# An antibody Fv against an Ascaridoidea SH3 domain-containing protein

## The site and the starting design

This site posed a problem of mixed chemistry. Acidic and basic side chains lay close together among exposed hydrophobic residues and glycine-containing loops, so a binder had to accommodate both charges, cover nonpolar surface and find partners for backbone groups within one small area. The target was an SH3 domain-containing protein from Ascaridoidea, possibly represented here by a single domain, and the binder was an antibody Fv. All structures and binding effects described here were computed, and none was measured.

Target sequence: MTQVRAVYEFEAQPNSGELSISVDEVLTVLREGIEGGWLEGRNSRGQLGLFPESYVVKIDPTAAAPVCVFSFFLFDQKLLLK

Starting design: VH: EVQLVESGGGLVQPGGSLRLSCAASEIISDKATLRWVRQAPGKGLEWVSDIIGNRAKYYADSVKGRFSISRDNSKNTMYLQMSDLRAEDTAVYYCARLEYIDDYLKEVWGQGTTVTVSS VL: DIQMTQSPASLSASVGDRVTISCQASQDVDEEVNWYQHKPGRAPKLLIFDASNLQTGVPSRFSGSGSGTHFTLTISSLQPEDIATYYCLQYRRSPVTFGGGTKVEIK

Backbone model:
């Protein structure tokens, strides 16, 4: 699944189908090609909705994950450092 | 379990209009995708339109500018307003509701309503 | 638009046979392919979602696999009630597109 990282905060309107996103949040893209510059995606809590495609950047799946010597080792299994 | 019932199909002349309804038995989340799919006689399934919440509306190229999808949450009903109808719009029209809850897809279909556009 | 090409267009097999239907996407669709069973006079029925997940209430003889551009639906042991037309669908990019369908019959 294609993933994106939020670079701006977006607050959903009530009853809109939109999904609020926070800066640095990682989301899974579900549908692209939506008129008006939207993406349909899912956050890490399983919530779905629309957010502006211009507010996120794609995460390159071929890029090596950065090694972070100051991160807590066990806070995210997907980001575990050796 | 939610049930969906389509209505509003019928016989219409080319250039005419119809409004299809898809009524749900329960409240539909604004996170659910509501979908129209059609099947013309002797043809396969064709996606027509999706709506999510009150903002995101999507259309197949073949119907853009002629069809308009909407929903009325107070009635738990989705609509497809069809205008400038053509013979190729003759089909059985199905509505569906799709929603991911956690990791599971909840998907329900109506039984269809028939639209016939006389050539 | 992303085109979904199904093969074969039709097939005939005996009860108990293993049946495999394939679907090829014209562009990468990740795992965002669903499989549907459609019988005349009935609504379409979701069998497999997101390439490989079996829908609740669907018999375990149905399975799906694939990612990217090539996807398969397999019926491990064909039953008489499996006579239908089967469709793949991609929803990775609007417009949502179905494959052309595969009609399955019993010999």
């Amino acid at each position: 699944m294609t993933q994106v990282r939020a670079v701006y905060e977006f607050e959903a309107q009530p009853n809109s189908g939109e999904l609020s996103i926070s800066v640095d949040e990682v989301l899974t893209v579900l549908r692209e090609g939506i008129e008006g510059g939207w993406l349909e995606g899912r956050n890490s809590r399983g919530q779905l909705g629309l957010f502006p495609e211009s507010y996120v950047v794609k995460i390159d799946p071929t890029a090596a994950a950065p090694v972070c010597v100051f991160s807590f080792f066990l806070f995210d299994q997907k980001l575990l450092l050796k | 379990e939610v049930q969906l019932v389509e209505s509003g199909g019928g016989l219409v002349q080319p250039g005419g209009s119809l409004r299809l309804s898809c009524a749900a038995s329960e409240i539909i989340s604004d996170k659910a995708t509501l979908r129209w799919v059609r099947q013309a006689p002797g043809k396969g399934l064709e996606w027509v339109s999706d709506i999510i919440g009150n903002r995101a509306k999507y259309y197949a190229d073949s119907v853009k500018g002629r069809f308009s999808i909407s929903r009325d949450n107070s009635k738990n009903t989705m609509y497809l307003q069809m205008s400038d109808l053509r013979a190729e719009d003759t089909a059985v029209y199905y509505c569906a509701r799709l929603e991911y809850i956690d990791d599971y897809l909840k998907e329900v279909w109506g039984q269809g309503t028939t639209v016939t556009v006389s050539s | 638009d992303i085109q979904m090409t199904q093969s074969p267009a039709s097939l005939s097999a005996s009860v108990g046979d293993r049946v495999t239907i394939s679907c090829q996407a014209s562009q990468d669709v990740d795992e965002e392919v669903n499989w549907y069973q459609h019988k005349p006079g009935r609504a379409p029925k979701l069998l497999i979602f997101d390439a490989s997940n079996l829908q609740t209430g669907v018999p375990s003889r149905f399975s799906g696999s694939g990612s990217g551009t090539h996807f398969t639906l397999t019926i491990s042991s064909l039953q008489p009630e499996d006579i239908a037309t089967y469709y793949c669908l991609q929803y990775r990019r609007s417009p949502v597109t179905f494959g052309g369908g595969t009609k399955v019959e019993i010999k």

Numbering runs sequentially along each chain and follows no antibody scheme. Binder residues are marked VH or VL, and unmarked residues belong to the target.

In the starting model, VH met the target's N15–E18 loop and its L48 and L50, and formed salt bridges to E18, R31 and R42. VL lay against M1, T2 and the stretch from L30 to G33. In each round, a script applied one or more mutations to the parent, meaning the best design up to that point.

## CDR-L3, CDR-H2 and CDR-L1

Round 1 changed Y to N at position 91 and S to N at position 94, both in VL CDR-L3. The result was a large predicted gain, and this design became the parent. VL Y91 had only grazed target M1, L30 and R31, and the asparagine stayed marginal. At VL 94, a backbone hydrogen bond with target E32 gave way to a hydrogen bond to R31, a plausible pairing because an amide oxygen can accept from arginine. VL R92 also reached the backbone of V29, although packing on M1, W38 and L48 was lost elsewhere. The two mutations could not be credited separately.

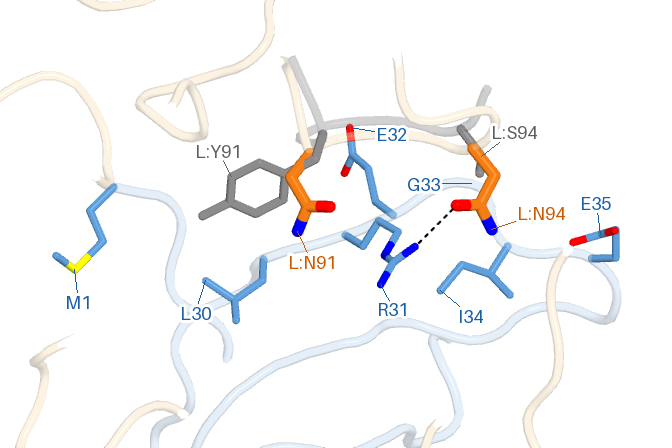
VL Y91N and S94N near target L30, R31 and E32, with old side chains gray, new ones orange and target residues blue. Each close-up shows one of several predicted models, with close polar atoms joined by dashes; the text counts only contacts that most of the models share.

Round 2 changed R to K at positions 92 and 93 of VL. Computed binding went down sharply. Both arginines had formed salt bridges with target E32, and VL R92 had also hydrogen-bonded to T2 and to the backbone of V29, L30 and E32. Lysine keeps the charge but offers fewer hydrogen-bonding directions, which may have mattered in this parent. The variant could not be placed reliably on the target, so its contacts were unknown.

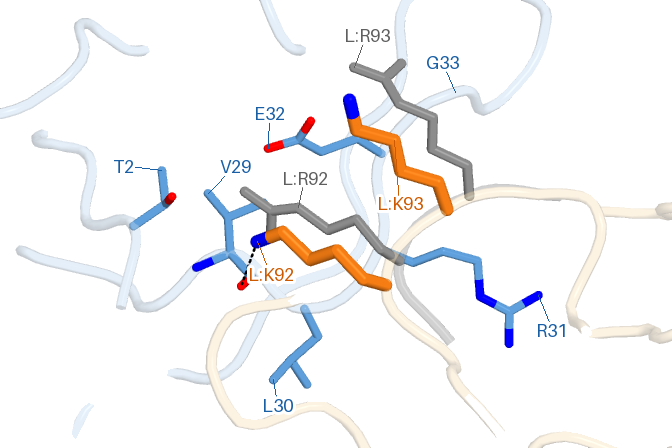
VL R92K and R93K beside target T2 and V29 through G33.

Round 3 moved to VH CDR-H2, with G to L at position 53 and Y to R at position 58. This pair underperformed the parent in silico by a wide margin. VH G53 had sat at the edge of target N15 and G17, while VH Y58 had rested against I34. Added bulk at the glycine or positive charge in place of the ring could have been responsible, but no dependable binding geometry emerged to distinguish them.

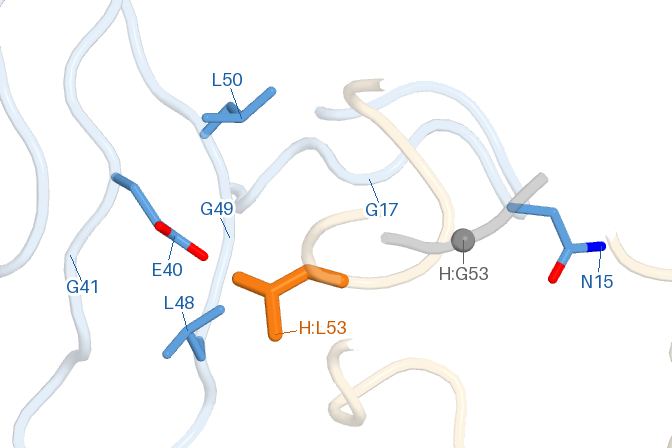
VH G53L laid onto the parent's pose, near target N15, G17, E40 and L48 through L50.

Round 4 combined G to Y at position 53 of VH with R to K at positions 92 and 93 of VL. A large predicted loss followed. The parent's arginine network around target E32 was again altered, now with a ring added near N15 and G17, and the model settled on no convincing arrangement. Since the lysines had fared badly without the tyrosine, little could be concluded about VH 53.

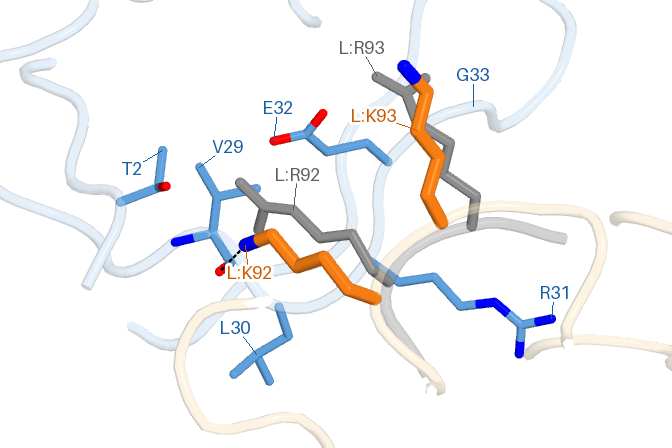
VL R92K and R93K with target T2, V29, L30 and E32.

Round 5 changed I to M at position 52 of VH and E to D at position 31 of VL, in CDR-L1. Computed binding went down. The methionine lay against target G17 and E40 just as the isoleucine had. VL E31 had packed against M1 and hydrogen-bonded to its backbone, whereas aspartate, one carbon shorter, scarcely reached it. Lost reach was the more visible explanation, though the methionine may have contributed.

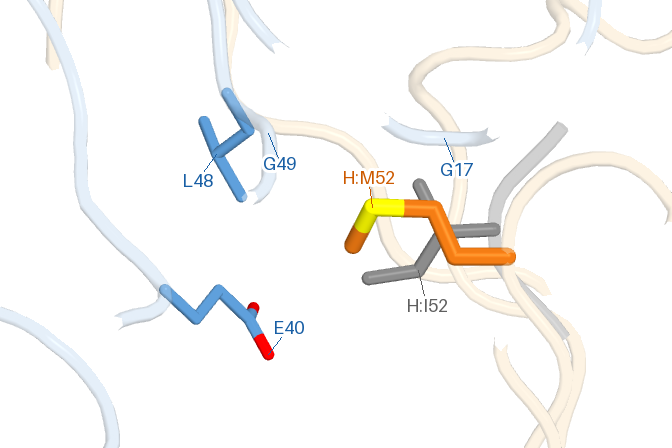
VH I52M next to target G17, E40, L48 and G49.

Round 6 made one mutation, R to Y at position 92 of VL, and it strongly underperformed in silico. Tyrosine kept the packing and backbone hydrogen bond with target E32 and made another hydrogen bond to it. It gave up the salt bridge and the bonds to T2, V29 and L30. This suggested that a long, flexible, positive side chain suited that polar stretch better than a neutral ring.

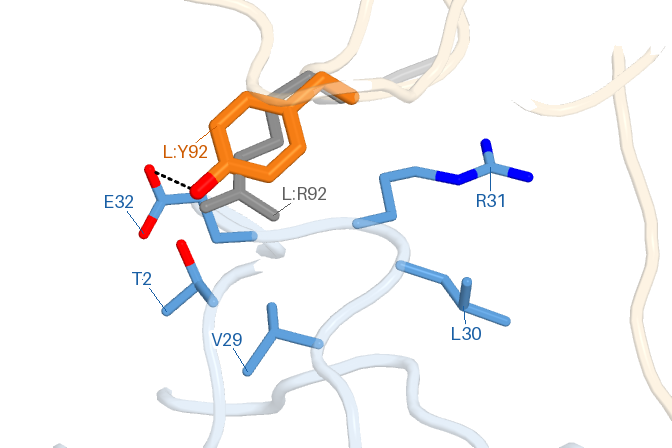
VL R92Y among target T2, V29, L30, R31 and E32.

## The VH loops and the surroundings of target R31

Round 7 changed I to V at position 52 and R to K at position 55, both in VH. Computed binding stayed about level, and the parent was kept. Valine drew back from target G17 and E40, while VH 55 was peripheral before and after, skimming S16. VH D30 gained a hydrogen bond to the backbone of N15, and VL E31 lost its bond to M1. Either these changes offset each other or they mattered little.

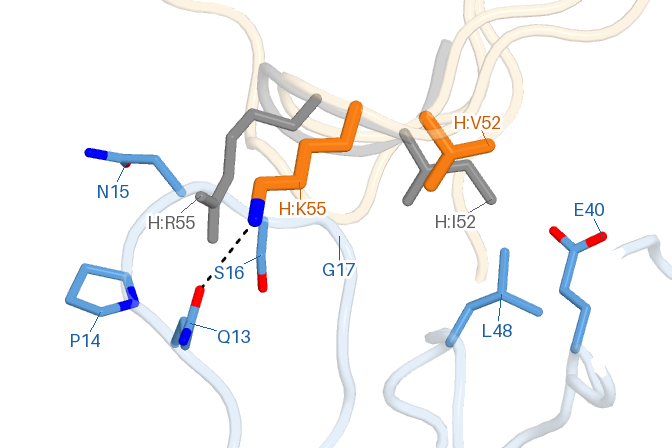
VH I52V and R55K near target Q13 through G17 and E40.

Round 8 made three VH mutations: I to L at position 52, N to S at position 54 and, in CDR-H3, D to W at position 103. There was no clear predicted gain or loss, so none was carried forward. Leucine traded target E40 for the hydrophobic L48 and L50 while staying on G17. Serine kept the backbone hydrogen bond with N15 and added another. Tryptophan replaced the salt bridge to R42 with packing across R42 and S44 through G46. The new contacts may simply have compensated for the lost charge pair.

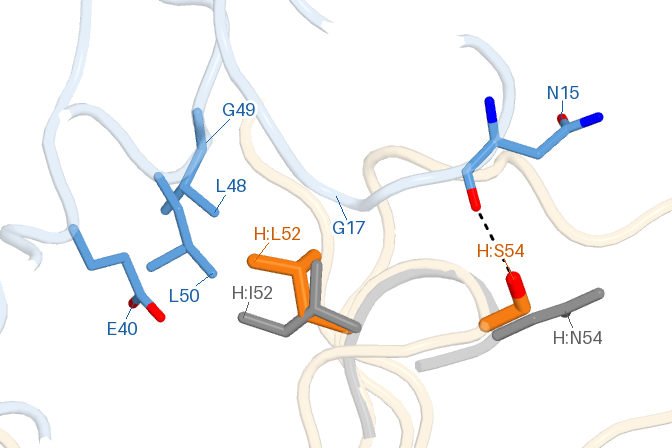
VH I52L and N54S, with the parent laid onto the new pose, near target N15, G17, E40, L48 and L50.

Round 9 changed D to H at position 30 of VH, together with N to Q at position 91 and V to Y at position 96 of VL. The combination brought a large predicted loss. Histidine packed on target N15, glutamine moved into contact with R31, and VL 96 remained at the fringe of R31. That target arginine switched its salt bridge from VH D50 to VL E32 and no longer lay near VH R35, while VH Y100 left L30. The larger VL side chains may have disturbed the setting of R31, though no single mutation could be blamed.

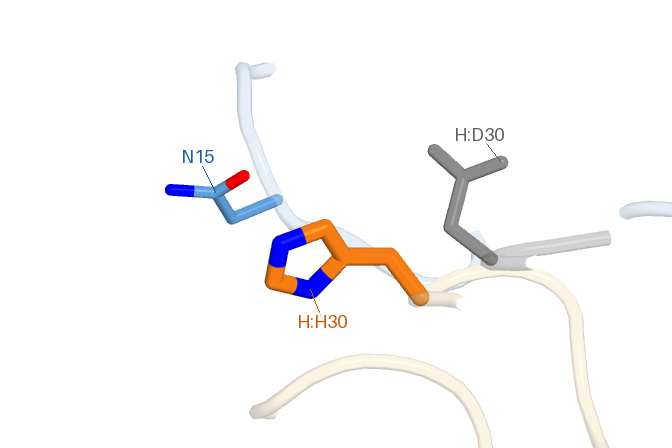
VH D30H beside target N15.

Round 10 paired R to Q at position 55 of VH with N to Y at position 94 of VL. Computed binding fell steeply. VH R55 had made only glancing contacts with target Q13, N15 and S16, whereas VL N94 had hydrogen-bonded to R31. Replacing that small amide with a ring was therefore the likelier cause, but the modelled complex was too uncertain to confirm it.

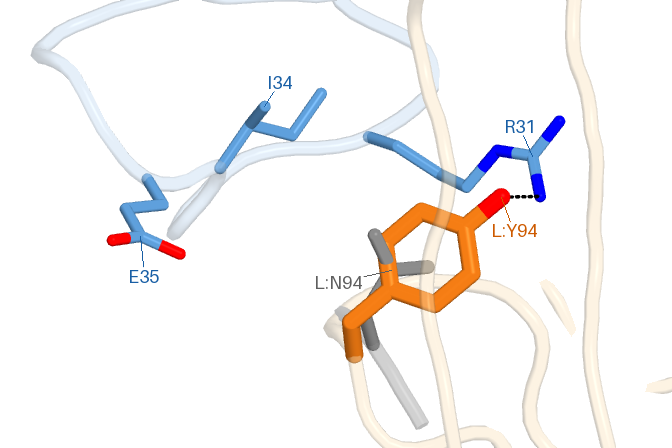
VL N94Y near target R31, I34 and E35.

Round 11 changed A to S at position 56 of VH and R to G at position 93 of VL. The variant underperformed the parent heavily in silico. VH 56 stayed at the margin of target L50. Glycine removed both the packing and the salt bridge that VL R93 had supplied to E32, and may have loosened the loop. New hydrogen bonds appeared to the backbone of S16 and G33, while VH N54 lost its bond with N15. Uncovering target E32 was a plausible cost, though it was not tested alone.

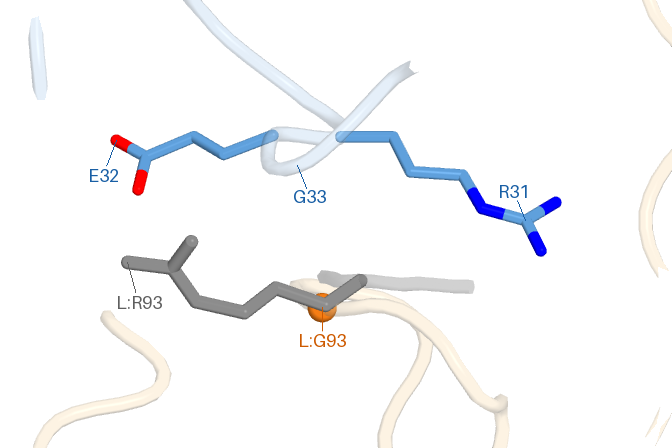
VL R93G beside target R31, E32 and G33.

## The VL loops and their VH partners

Round 12 changed N to T at position 53 of VL, in CDR-L2. Computed binding was essentially unchanged, and the parent stayed. Neither residue made a persistent contact with the target, consistent with a position outside the interface.

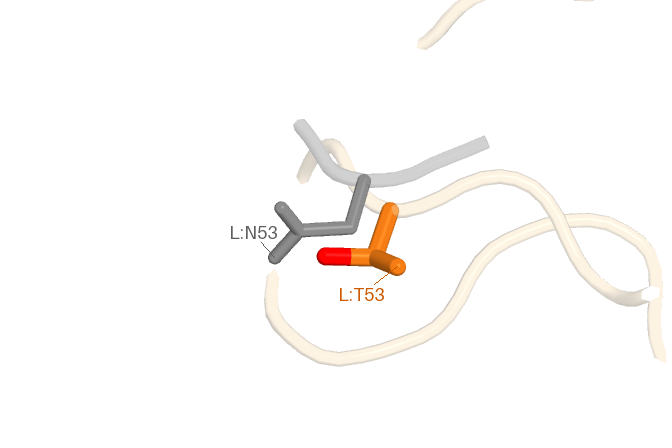
VL N53T, with no target residue close enough to be drawn.

Round 13 combined Y to D at position 58 of VH with R to K at positions 92 and 93 of VL. It outperformed the parent in silico and replaced it. Where VH Y58 had leaned on target I34, the aspartate packed against E35 and hydrogen-bonded to its backbone, despite their like charges. VL K92 kept backbone contacts with V29 and E32, and VL K93 still packed on E32, but neither formed a salt bridge. VH K31 gained contacts with G17 and L48, and VH I52 with L50, while VH N54 and Y100 lost some of theirs.

This design differed from that of round 2 only at VH 58, so the aspartate accounted for the reversal. Its backbone hydrogen bond may have steadied the complex. Whether it would have helped with the arginines in place was not tested.

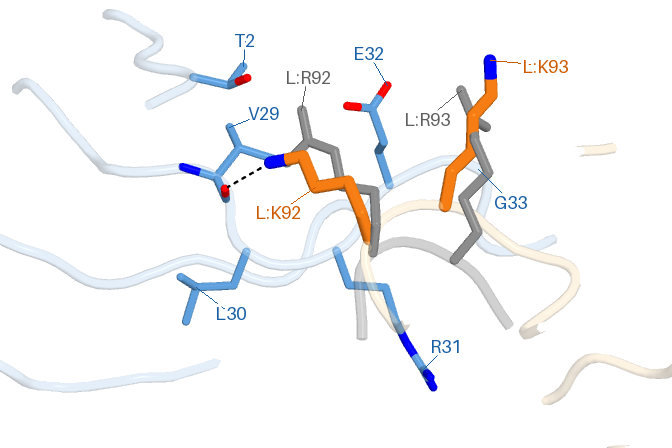
VL R92K and R93K against target T2, V29, R31 and E32.

Round 14 changed Y to F at position 100 of VH, plus N to E at position 91 and K to N at position 93 of VL. The outcome was a predicted loss. Phenylalanine stayed on target L48, and VL N93 stayed on E32. VL N91 had by now acquired a hydrogen bond to R31, which glutamate failed to keep despite its complementary charge. VL K92 gained a salt bridge with E32. The missing R31 bond or the reduced positive charge near target E32 could have explained the decline.

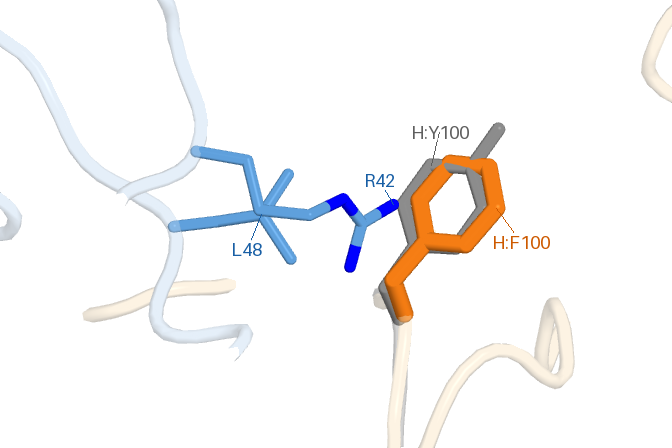
VH Y100F near target R42 and L48.

Round 15 changed E to L at position 32 of VL, in CDR-L1. Computed binding went up, and the variant became the parent. The glutamate had hardly met target L30, whereas leucine packed against both L30 and M1. A nonpolar side chain probably suited these hydrophobic neighbors better than a carboxylate, which is costly to remove from water. VL E31 also settled against M1, and VL K92 exchanged its V29 hydrogen bond for one to T2 and packed on target E32.

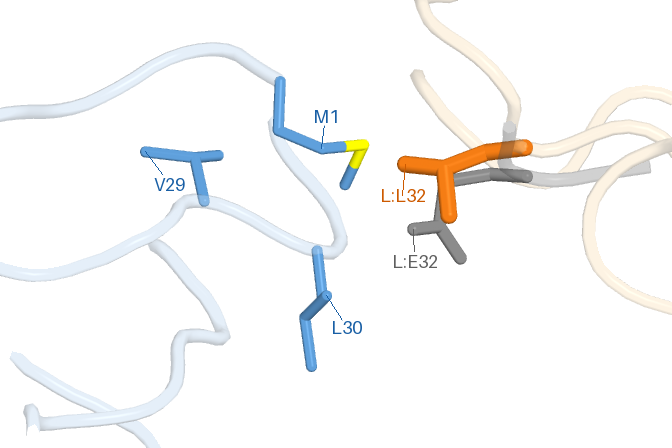
VL E32L beside target M1, V29 and L30.

Round 16 changed G to E at position 53 of VH and K to A at position 93 of VL. This design underperformed in silico. The glutamate packed against target E40 and L48 through L50 and hydrogen-bonded to the backbone of G49, but it brought negative charge close to E40. VH I52 picked up R31 and I34, while VH D30 lost its hold on N15, S16 and G17. VL A93 still touched target E32. Repulsion and displacement of CDR-H1 may have outweighed the added packing, although the lost lysine could also have contributed.

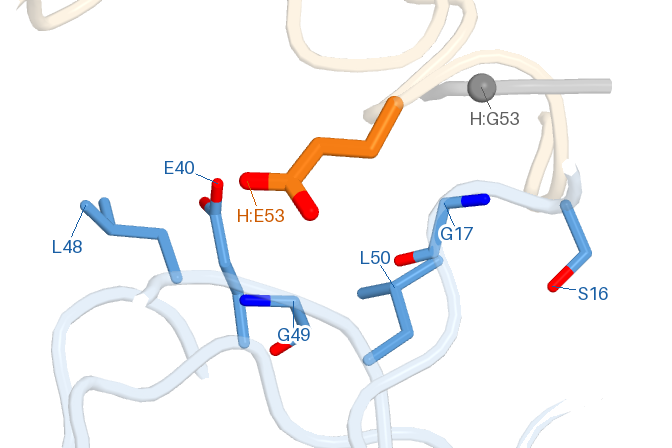
VH G53E near target S16, G17, E40 and L48 through L50.

## The assembled interface

The best design was the one from round 15. It carried VH Y58D and VL E32L, Y91N, R92K, R93K and S94N, and it showed a large predicted gain over the start, with a confidently modelled interface.

Final design: VH: EVQLVESGGGLVQPGGSLRLSCAASEIISDKATLRWVRQAPGKGLEWVSDIIGNRAKDYADSVKGRFSISRDNSKNTMYLQMSDLRAEDTAVYYCARLEYIDDYLKEVWGQGTTVTVSS VL: DIQMTQSPASLSASVGDRVTISCQASQDVDELVNWYQHKPGRAPKLLIFDASNLQTGVPSRFSGSGSGTHFTLTISSLQPEDIATYYCLQNKKNPVTFGGGTKVEIK

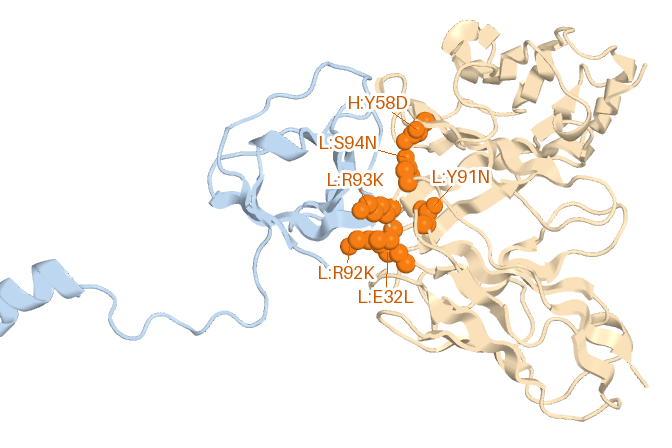
The whole final complex, with the target pale blue, the binder pale orange and side chains that differ from the start as orange spheres.

## What the target wanted from a binder

On the VL side, the predictions favored leucine at 32 against target M1 and L30, and long, positive side chains at 92 and 93 beside target E32. Lysines there succeeded only alongside VH D58, which bonded to the backbone of E35. Around target R31, they favored small amides at VL 91 and 94, introduced together, and the retained salt bridge from VH D50.

The rest of the modelled interface relied on VH D30 and K31 bonding to the S16–E18 backbone, VH I52, A56 and Y100 covering L48 and L50, and salt bridges from VH R55 to E18 and VH D103 to R42. VH 52, 54, 55 and 103 tolerated some substitution in combination, and VL 53 appeared indifferent to threonine.

The clearest mutation to avoid was tyrosine at VL 92. The predictions also disfavored designs that replaced VH G53, shortened VL E31, enlarged VL 91, 94 or 96, or removed the charge at VL 93, though each of those changes came with other mutations. Extra contacts were not enough for a predicted gain when established polar pairings were lost along the way.